User: The target is the DUF1508 domain-containing protein from Alloactinosynnema sp. L-07.

Target sequence: MAVARFQIYRSASTGVTWRFLSANNRSIGQAADTFDDASSCAVALRDLCERLSSASVIINREGPKQLWAWRIRIADQDLAVSSRRYHRRVQASYACRSFLELVAEAPNSELPRLVHF

Starting minibinder: QESREEFIRMMEEFIAEVRADIKEIENPEAKAKIEALLQRFINVFENIGEKDEMKLLELQVEIDDAFDEAQQ

Here is the predicted structure of the unmutated complex.
């Protein structure tokens, strides 16, 4: 059984990014942006985790199906977004709460390593 | 305590919203499937343990998928 954790990885089409995986390896949240390399991604991730208590939670309809997503925003910049979209606002709210609780419980002794696929 | 009360409100709101949406489903097989999934959700919620929060999230996804199938 895995533990809930951040993962930094390289996508051929989008560059380096991070996601937060549940213990069952389901993606719950991810970076709102991409990065040039693993070092800058890790720095941004650390900054997010350190400033998370001052962040705003934004829950809006997005995309062509107008499904609900959550975003974590600091200083008018989105730093994290839900990995999926939801049919109901309350689902997005609960998913965001779950993300925040799991992140607060995750070990933060080391930055996540770049995973090569 | 306030966090627990908020959690309960979210779950009760979700259940109420799903019940209202079920009434709009005409296909009896689809309606029965979604009712069964909602009952499973309620059972987990009423007996919630330490490791069951992710189960609730997964059941919400199954319910959404079942509504999508009902509209196809």
């Amino acid at each position: 059984m895995a533990v809930a954790r951040f993962q930094i990885y390289r996508s051929a089409s989008t560059g380096v990014t991070w996601r937060f995986l549940s213990a069952n390896n389901r993606s719950i949240g991810q970076a709102a942006d991409t990065f040039d390399d693993a070092s800058s991604c890790a720095v941004a991730l650390r900054d997010l985790c350190e400033r998370l208590s001052s962040a705003s939670v934004i829950i809006n309809r997005e995309g062509p199906k107008q499904l609900w997503a959550w975003r974590i925003r600091i200083a008018d910049q989105d730093l994290a977004v839900s990995s999926r979209r939801y049919h109901r606002r309350v689902q997005a709210s609960y998913a965001c709460r779950s993300f925040l609780e799991l992140v607060a419980e995750a070990p933060n002794s080391e930055l996540p390593r770049l995973v090569h696929f | 305590q306030e966090s627990r009360e908020e959690f309960i409100r979210m779950m009760e709101e979700f259940i109420a919203e799903v019940r209202a949406d079920i009434k709009e489903i005409e296909n009896p097989e689809a309606k029965a499937k979604i009712e069964a999934l909602l009952q499973r959700f309620i059972n987990v919620f009423e007996n919630i343990g330490e490791k069951d929060e992710m189960k609730l999230l997964e059941l919400q996804v199954e319910i959404d998928d079942a509504f999508d199938e009902a509209q196809q």

Reply: All structures and binding outcomes here are computed predictions, not measurements.

User: Is there any binding penalty from E13K/E58A?

Reply: Yes, a large predicted penalty. In the parent, the best design so far, Glu13 rests on target Val90, while Glu58 hydrogen-bonds to target Asn24 and forms a salt bridge with target Arg26. The mutant has no reliable pose, and neither substitution can be blamed alone.

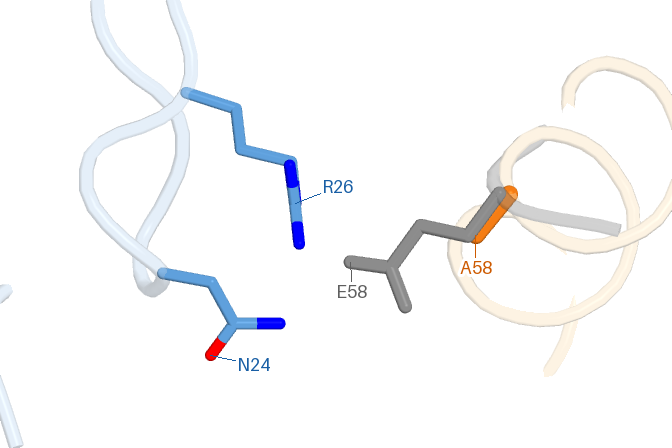
E58A overlaid on the parent's pose, with the old side chain gray, the new one orange, and target Asn24 and Arg26 blue. Only one of the repeated predictions is pictured each time, with dashes for its possible hydrogen bonds; the text counts only contacts that most of the models share.

User: Is E13D/E17F/E53D/E58L a stronger or weaker binder than the parent?

Reply: Much weaker, as modelled, with no dependable placement. Binder Glu17 and Glu58 lie against target Arg88 and Arg26, respectively, so hydrophobic replacements may sacrifice charge attraction.

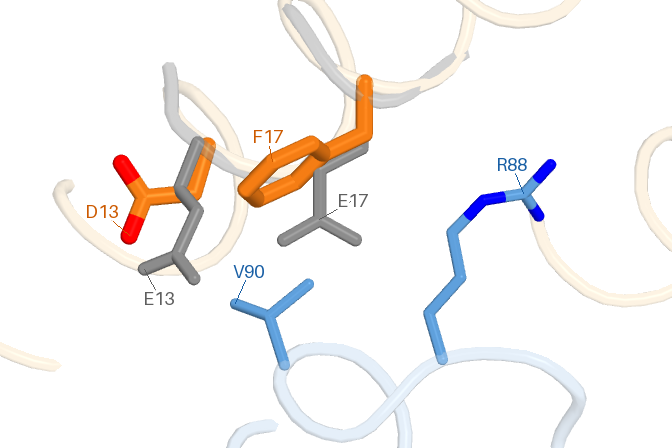
E17F/E13D overlaid on the parent's pose, beside target Arg88 and Val90.

User: How does E53Q/D64Q alter recognition of the target?

Reply: Predicted recognition improves, and this becomes the parent. Binder Glu53 sits near the like-charged target Glu101; neutral Gln53 probably relieves that repulsion and hydrogen-bonds to target Glu101 and Ser98. Binder Gln64 gives up a salt bridge to target Arg88 but adds a hydrogen bond to the target's Arg85 backbone. Either substitution could drive the gain.

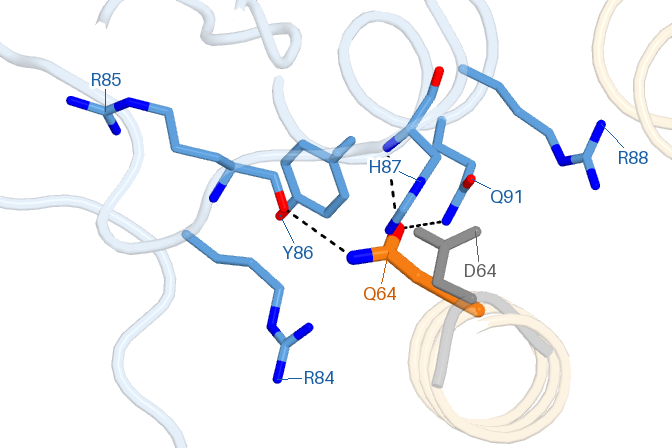
D64Q beside target Arg85, His87, Arg88 and Gln91.

User: Does M10D/E50W/L56W/D68Y improve on the parent's binding?

Reply: No, predicted binding declines sharply, leaving the pose uncertain. Binder Met10 lies across target Val90, Ser93, Tyr94 and Arg97, where burying a short, charged aspartate is probably costly. E50W also removes the acid paired with target Arg97.

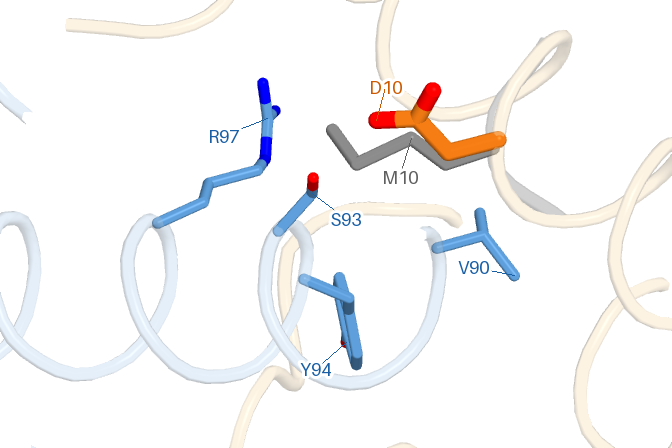
M10D overlaid on the parent's pose, among target Val90, Ser93, Tyr94 and Arg97.

User: Is F7R/M10L a poorer binder than the parent?

Reply: Yes, it is predicted to be far poorer. Binder Arg7 keeps phenylalanine's contacts and pairs with target Glu101, but binder Leu10 no longer reaches target Arg97. That arginine also loses its bonds to binder Ser3 and Glu50, which may outweigh the new salt bridge.

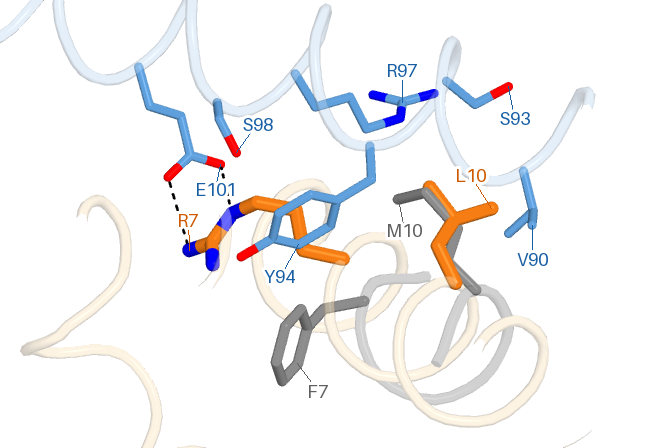
F7R/M10L beside target Tyr94, Arg97 and Glu101.

User: Any penalty from V18I/D21V?

Reply: Yes, a heavy computed penalty, and no credible pose. Binder Val18 only grazes target Arg88, whereas binder Asp21 forms a salt bridge with it, so losing the acid is a plausible cause.

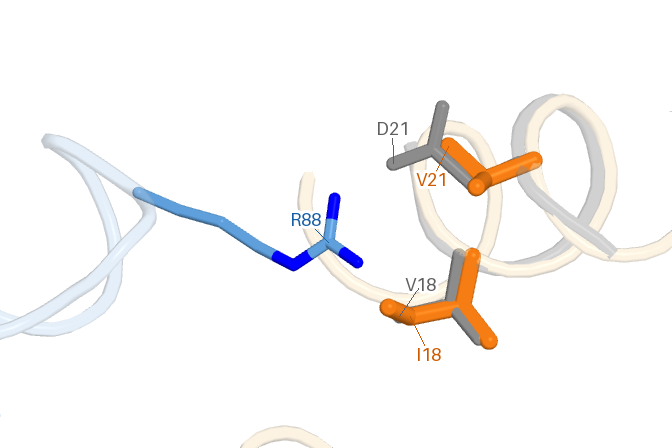
V18I/D21V overlaid on the parent's pose, near target Arg88.

User: Is the M11L/E58A mutant stronger or weaker?

Reply: Far weaker in the prediction, with no trustworthy pose. Binder Met11 contacts target Tyr94, where branched leucine may fit less well, and binder Ala58 cannot make glutamate's hydrogen bond to target Asn24. Their effects cannot be separated.

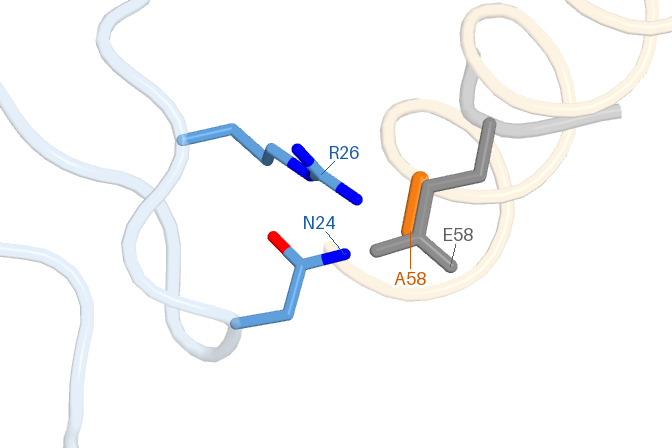
E58A beside target Asn24 and Arg26.

User: What does D21L/L56A/Q64F/F67L do to recognition?

Reply: Modelled recognition worsens greatly, and the placement is unresolved. The substitutions remove the side chains that pair with target Arg88 and hydrogen-bond to the neighbouring loop backbone, while shrinking one against target Tyr94. Hydrophobic groups probably leave that polar loop unsatisfied.

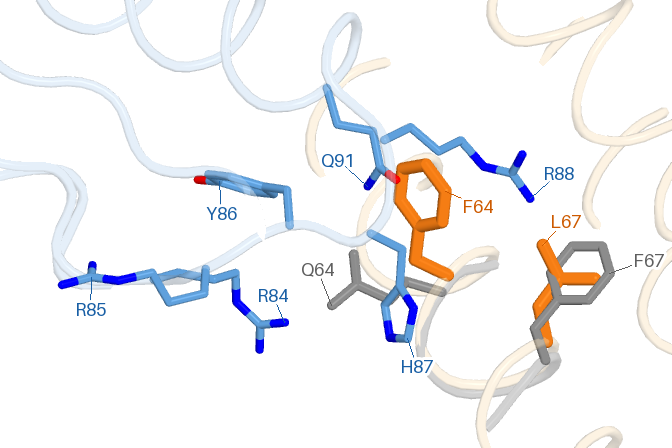
Q64F/F67L overlaid on the parent's pose, near target Arg85, His87, Arg88 and Gln91.

User: Does binding improve with F14M/E17L?

Reply: No, predicted binding falls steeply. Binder Met14 contacts target Tyr94 but loses phenylalanine's contact with target Arg88. Binder Leu17 still touches that arginine, without glutamate's salt bridge. A looser hold on it may explain the decline.

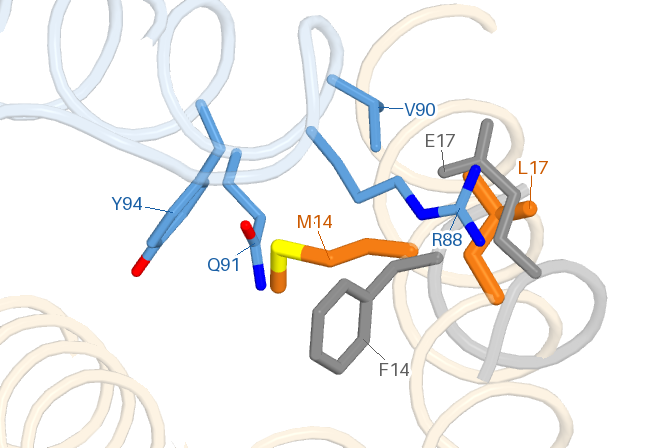
F14M/E17L beside target Arg88, Val90, Gln91 and Tyr94.

User: Is M10A/F14M/Q53N/Q64N a poorer binder?

Reply: Yes, much poorer by prediction, with no convincing pose. Alanine removes most of binder Met10's packing surface, and the asparagines may be too short to reproduce the glutamines' hydrogen bonds.

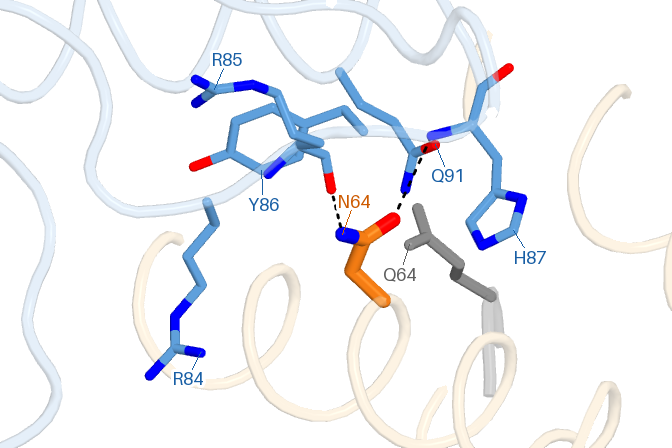
Q64N beside target Arg85, His87 and Gln91.

User: Does E17K/Q60T carry a penalty?

Reply: Yes, a large one is predicted. Binder Thr60 trades packing against target Gln91 for a backbone hydrogen bond to it and contact with target Tyr94. Binder Lys17 loses the salt bridge to target Arg88 and brings a like charge nearby, probably the greater cost.

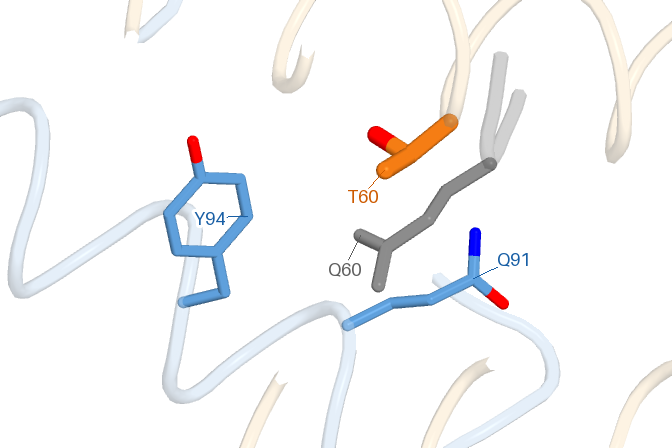
Q60T beside target Gln91 and Tyr94.

User: Is E17R/M54V stronger or weaker than the parent?

Reply: It is expected to be far weaker and cannot be placed reliably. The binder again swaps an acid facing target Arg88 for a base. Valine may also fall short of target Ser22, Ile28 and Leu102, which binder Met54 reaches.

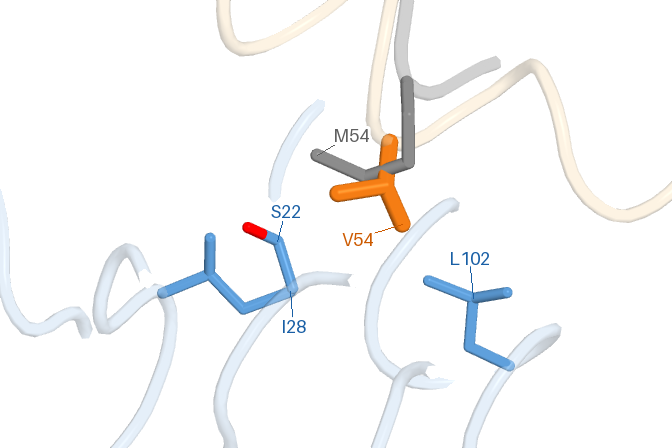
M54V beside target Ser22, Ile28 and Leu102.

User: How does Q60M/V61D affect recognition?

Reply: Computed recognition improves, making this the new parent. Where binder Val61 simply leans on target Arg84, aspartate forms salt bridges with target Arg26 and Arg84 and hydrogen-bonds to target Gln91. Binder Met60 keeps contact with Gln91 and adds target Tyr94. Better charge matching and packing together seem to outweigh the contacts that binder Phe14 and Gln64 lose with Gln91.

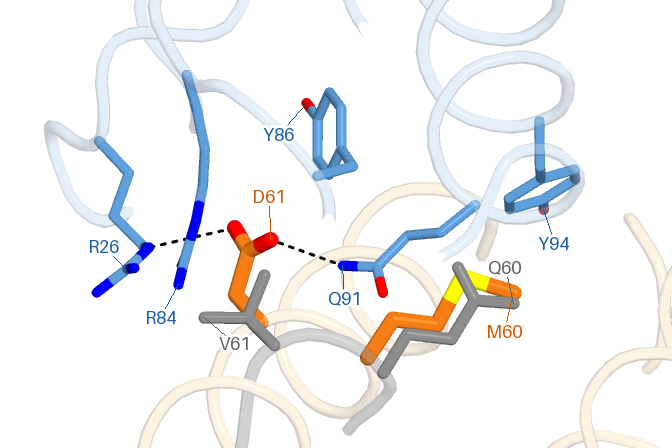
Q60M/V61D among target Arg26, Arg84, Gln91 and Tyr94.

User: Compared with that parent, does E13Y/L56F bind better?

Reply: No, predicted binding is on a par, so the parent stays. Binder Tyr13 still meets target Val90, and binder Phe56 still meets target Tyr94; the rings find no new partners.

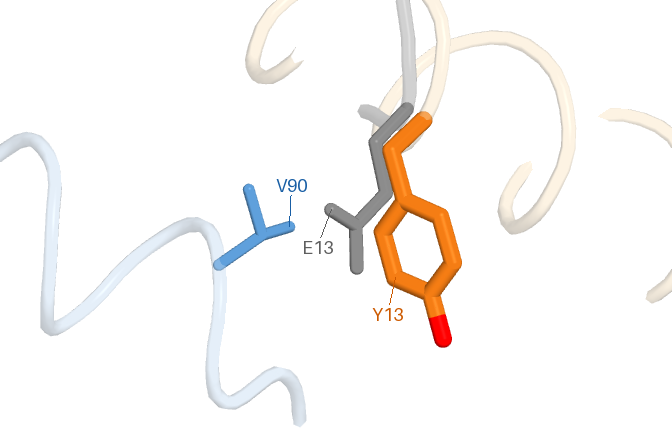
E13Y beside target Val90.

User: Is the E13Q/D68T mutant a poorer binder?

Reply: No, it is modelled as equivalent and is not kept. Binder Gln13 preserves contact with target Val90. Binder Thr68 loses aspartate's hydrogen bond to target His87, suggesting that bond is dispensable.

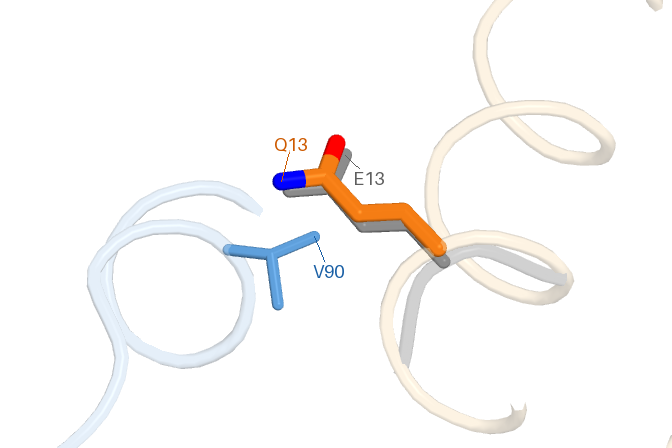
E13Q beside target Val90.

User: Any binding penalty from L56H/E58S?

Reply: None is predicted, and no bonus either, so the parent stands. Binder His56 lies against target Tyr94 as leucine does, while binder Ser58 drops the hydrogen bond to target Asn24. Binder Glu58 thus appears nonessential, at least in this parent.

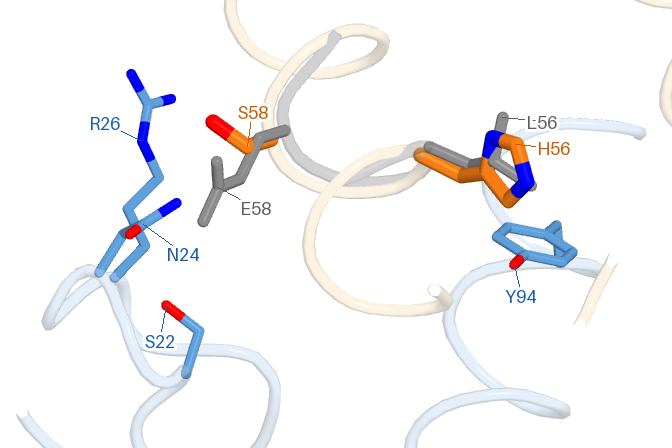
L56H/E58S near target Asn24, Arg26 and Tyr94.

User: Is E58K/D68E stronger or weaker?

Reply: Neither; predicted binding is about level, and the parent remains. Binder Lys58 loses the hydrogen bond to target Asn24, while the longer binder Glu68 keeps its bond to target His87 and adds a salt bridge with target Arg84. These effects may be small or may cancel.

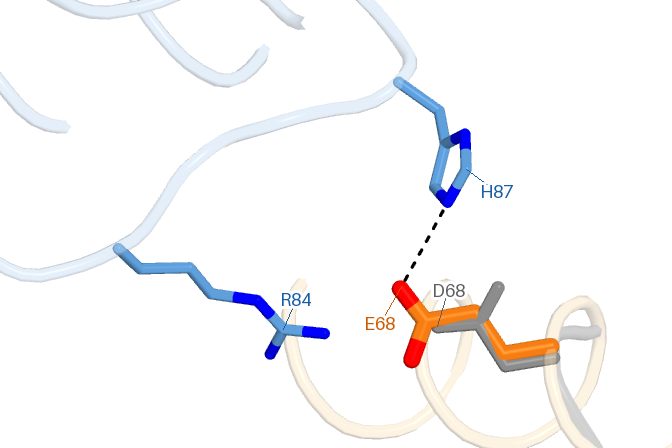
D68E beside target Arg84 and His87.

User: How does E13Q/M54T/L56H/D68T alter recognition?

Reply: Predicted recognition improves, and all four substitutions carry forward. Binder Thr54 settles against target Ala23 and Asn24 instead of Ser22, Ile28 and Leu102. Binder Leu57 and Gln53 pick up target Ile28 and Leu102, respectively, and binder Glu62 pairs with target Arg26. The other three substitutions appear in earlier neutral mutants, so M54T may be the driver, though it is never tested alone.

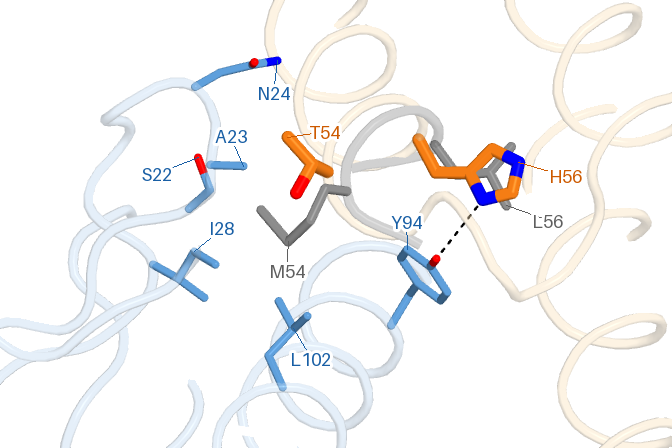
M54T/L56H among target Ala23, Asn24, Ile28, Tyr94 and Leu102.

User: Which design is best overall, and what does this target want from a binder?

Reply: The best carries E13Q/E53Q/M54T/L56H/Q60M/V61D/D64Q/D68T. It is predicted to bind far better than the start, with a confidently modelled interface.

Final sequence: QESREEFIRMMEQFIAEVRADIKEIENPEAKAKIEALLQRFINVFENIGEKDQTKHLELMDEIQDAFTEAQQ

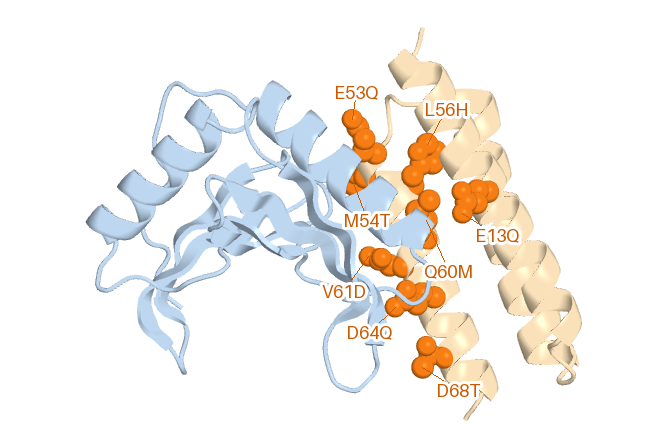
The final complex, with the target pale blue, the binder pale orange and side chains that differ from the start as orange spheres.

The predictions favor a hydrophobic centre edged with acids. Binder Phe7, Met10, Met11, Phe14, Leu57 and Met60 cover the target helix around Val90 and Tyr94. Binder Glu17 and Asp21 pair with target Arg88, binder Glu50 with target Arg97, and binder Asp61 with target Arg26 and Arg84.

They also favor neutral polar side chains: binder Gln53 beside target Glu101, binder Gln64 reaching the target's loop backbone, and the small binder Thr54 against target Ala23 and Asn24. Binder positions 13, 56, 58 and 68 accept some variety in the later mutants.

Because substitutions come in groups, rules for single positions remain inferences. With that limit, the predictions favor avoiding hydrophobic or basic replacements for the acids facing target Arg88, any disturbance of binder Met10 or Phe14, and shorter side chains in place of binder Gln53 and Gln64.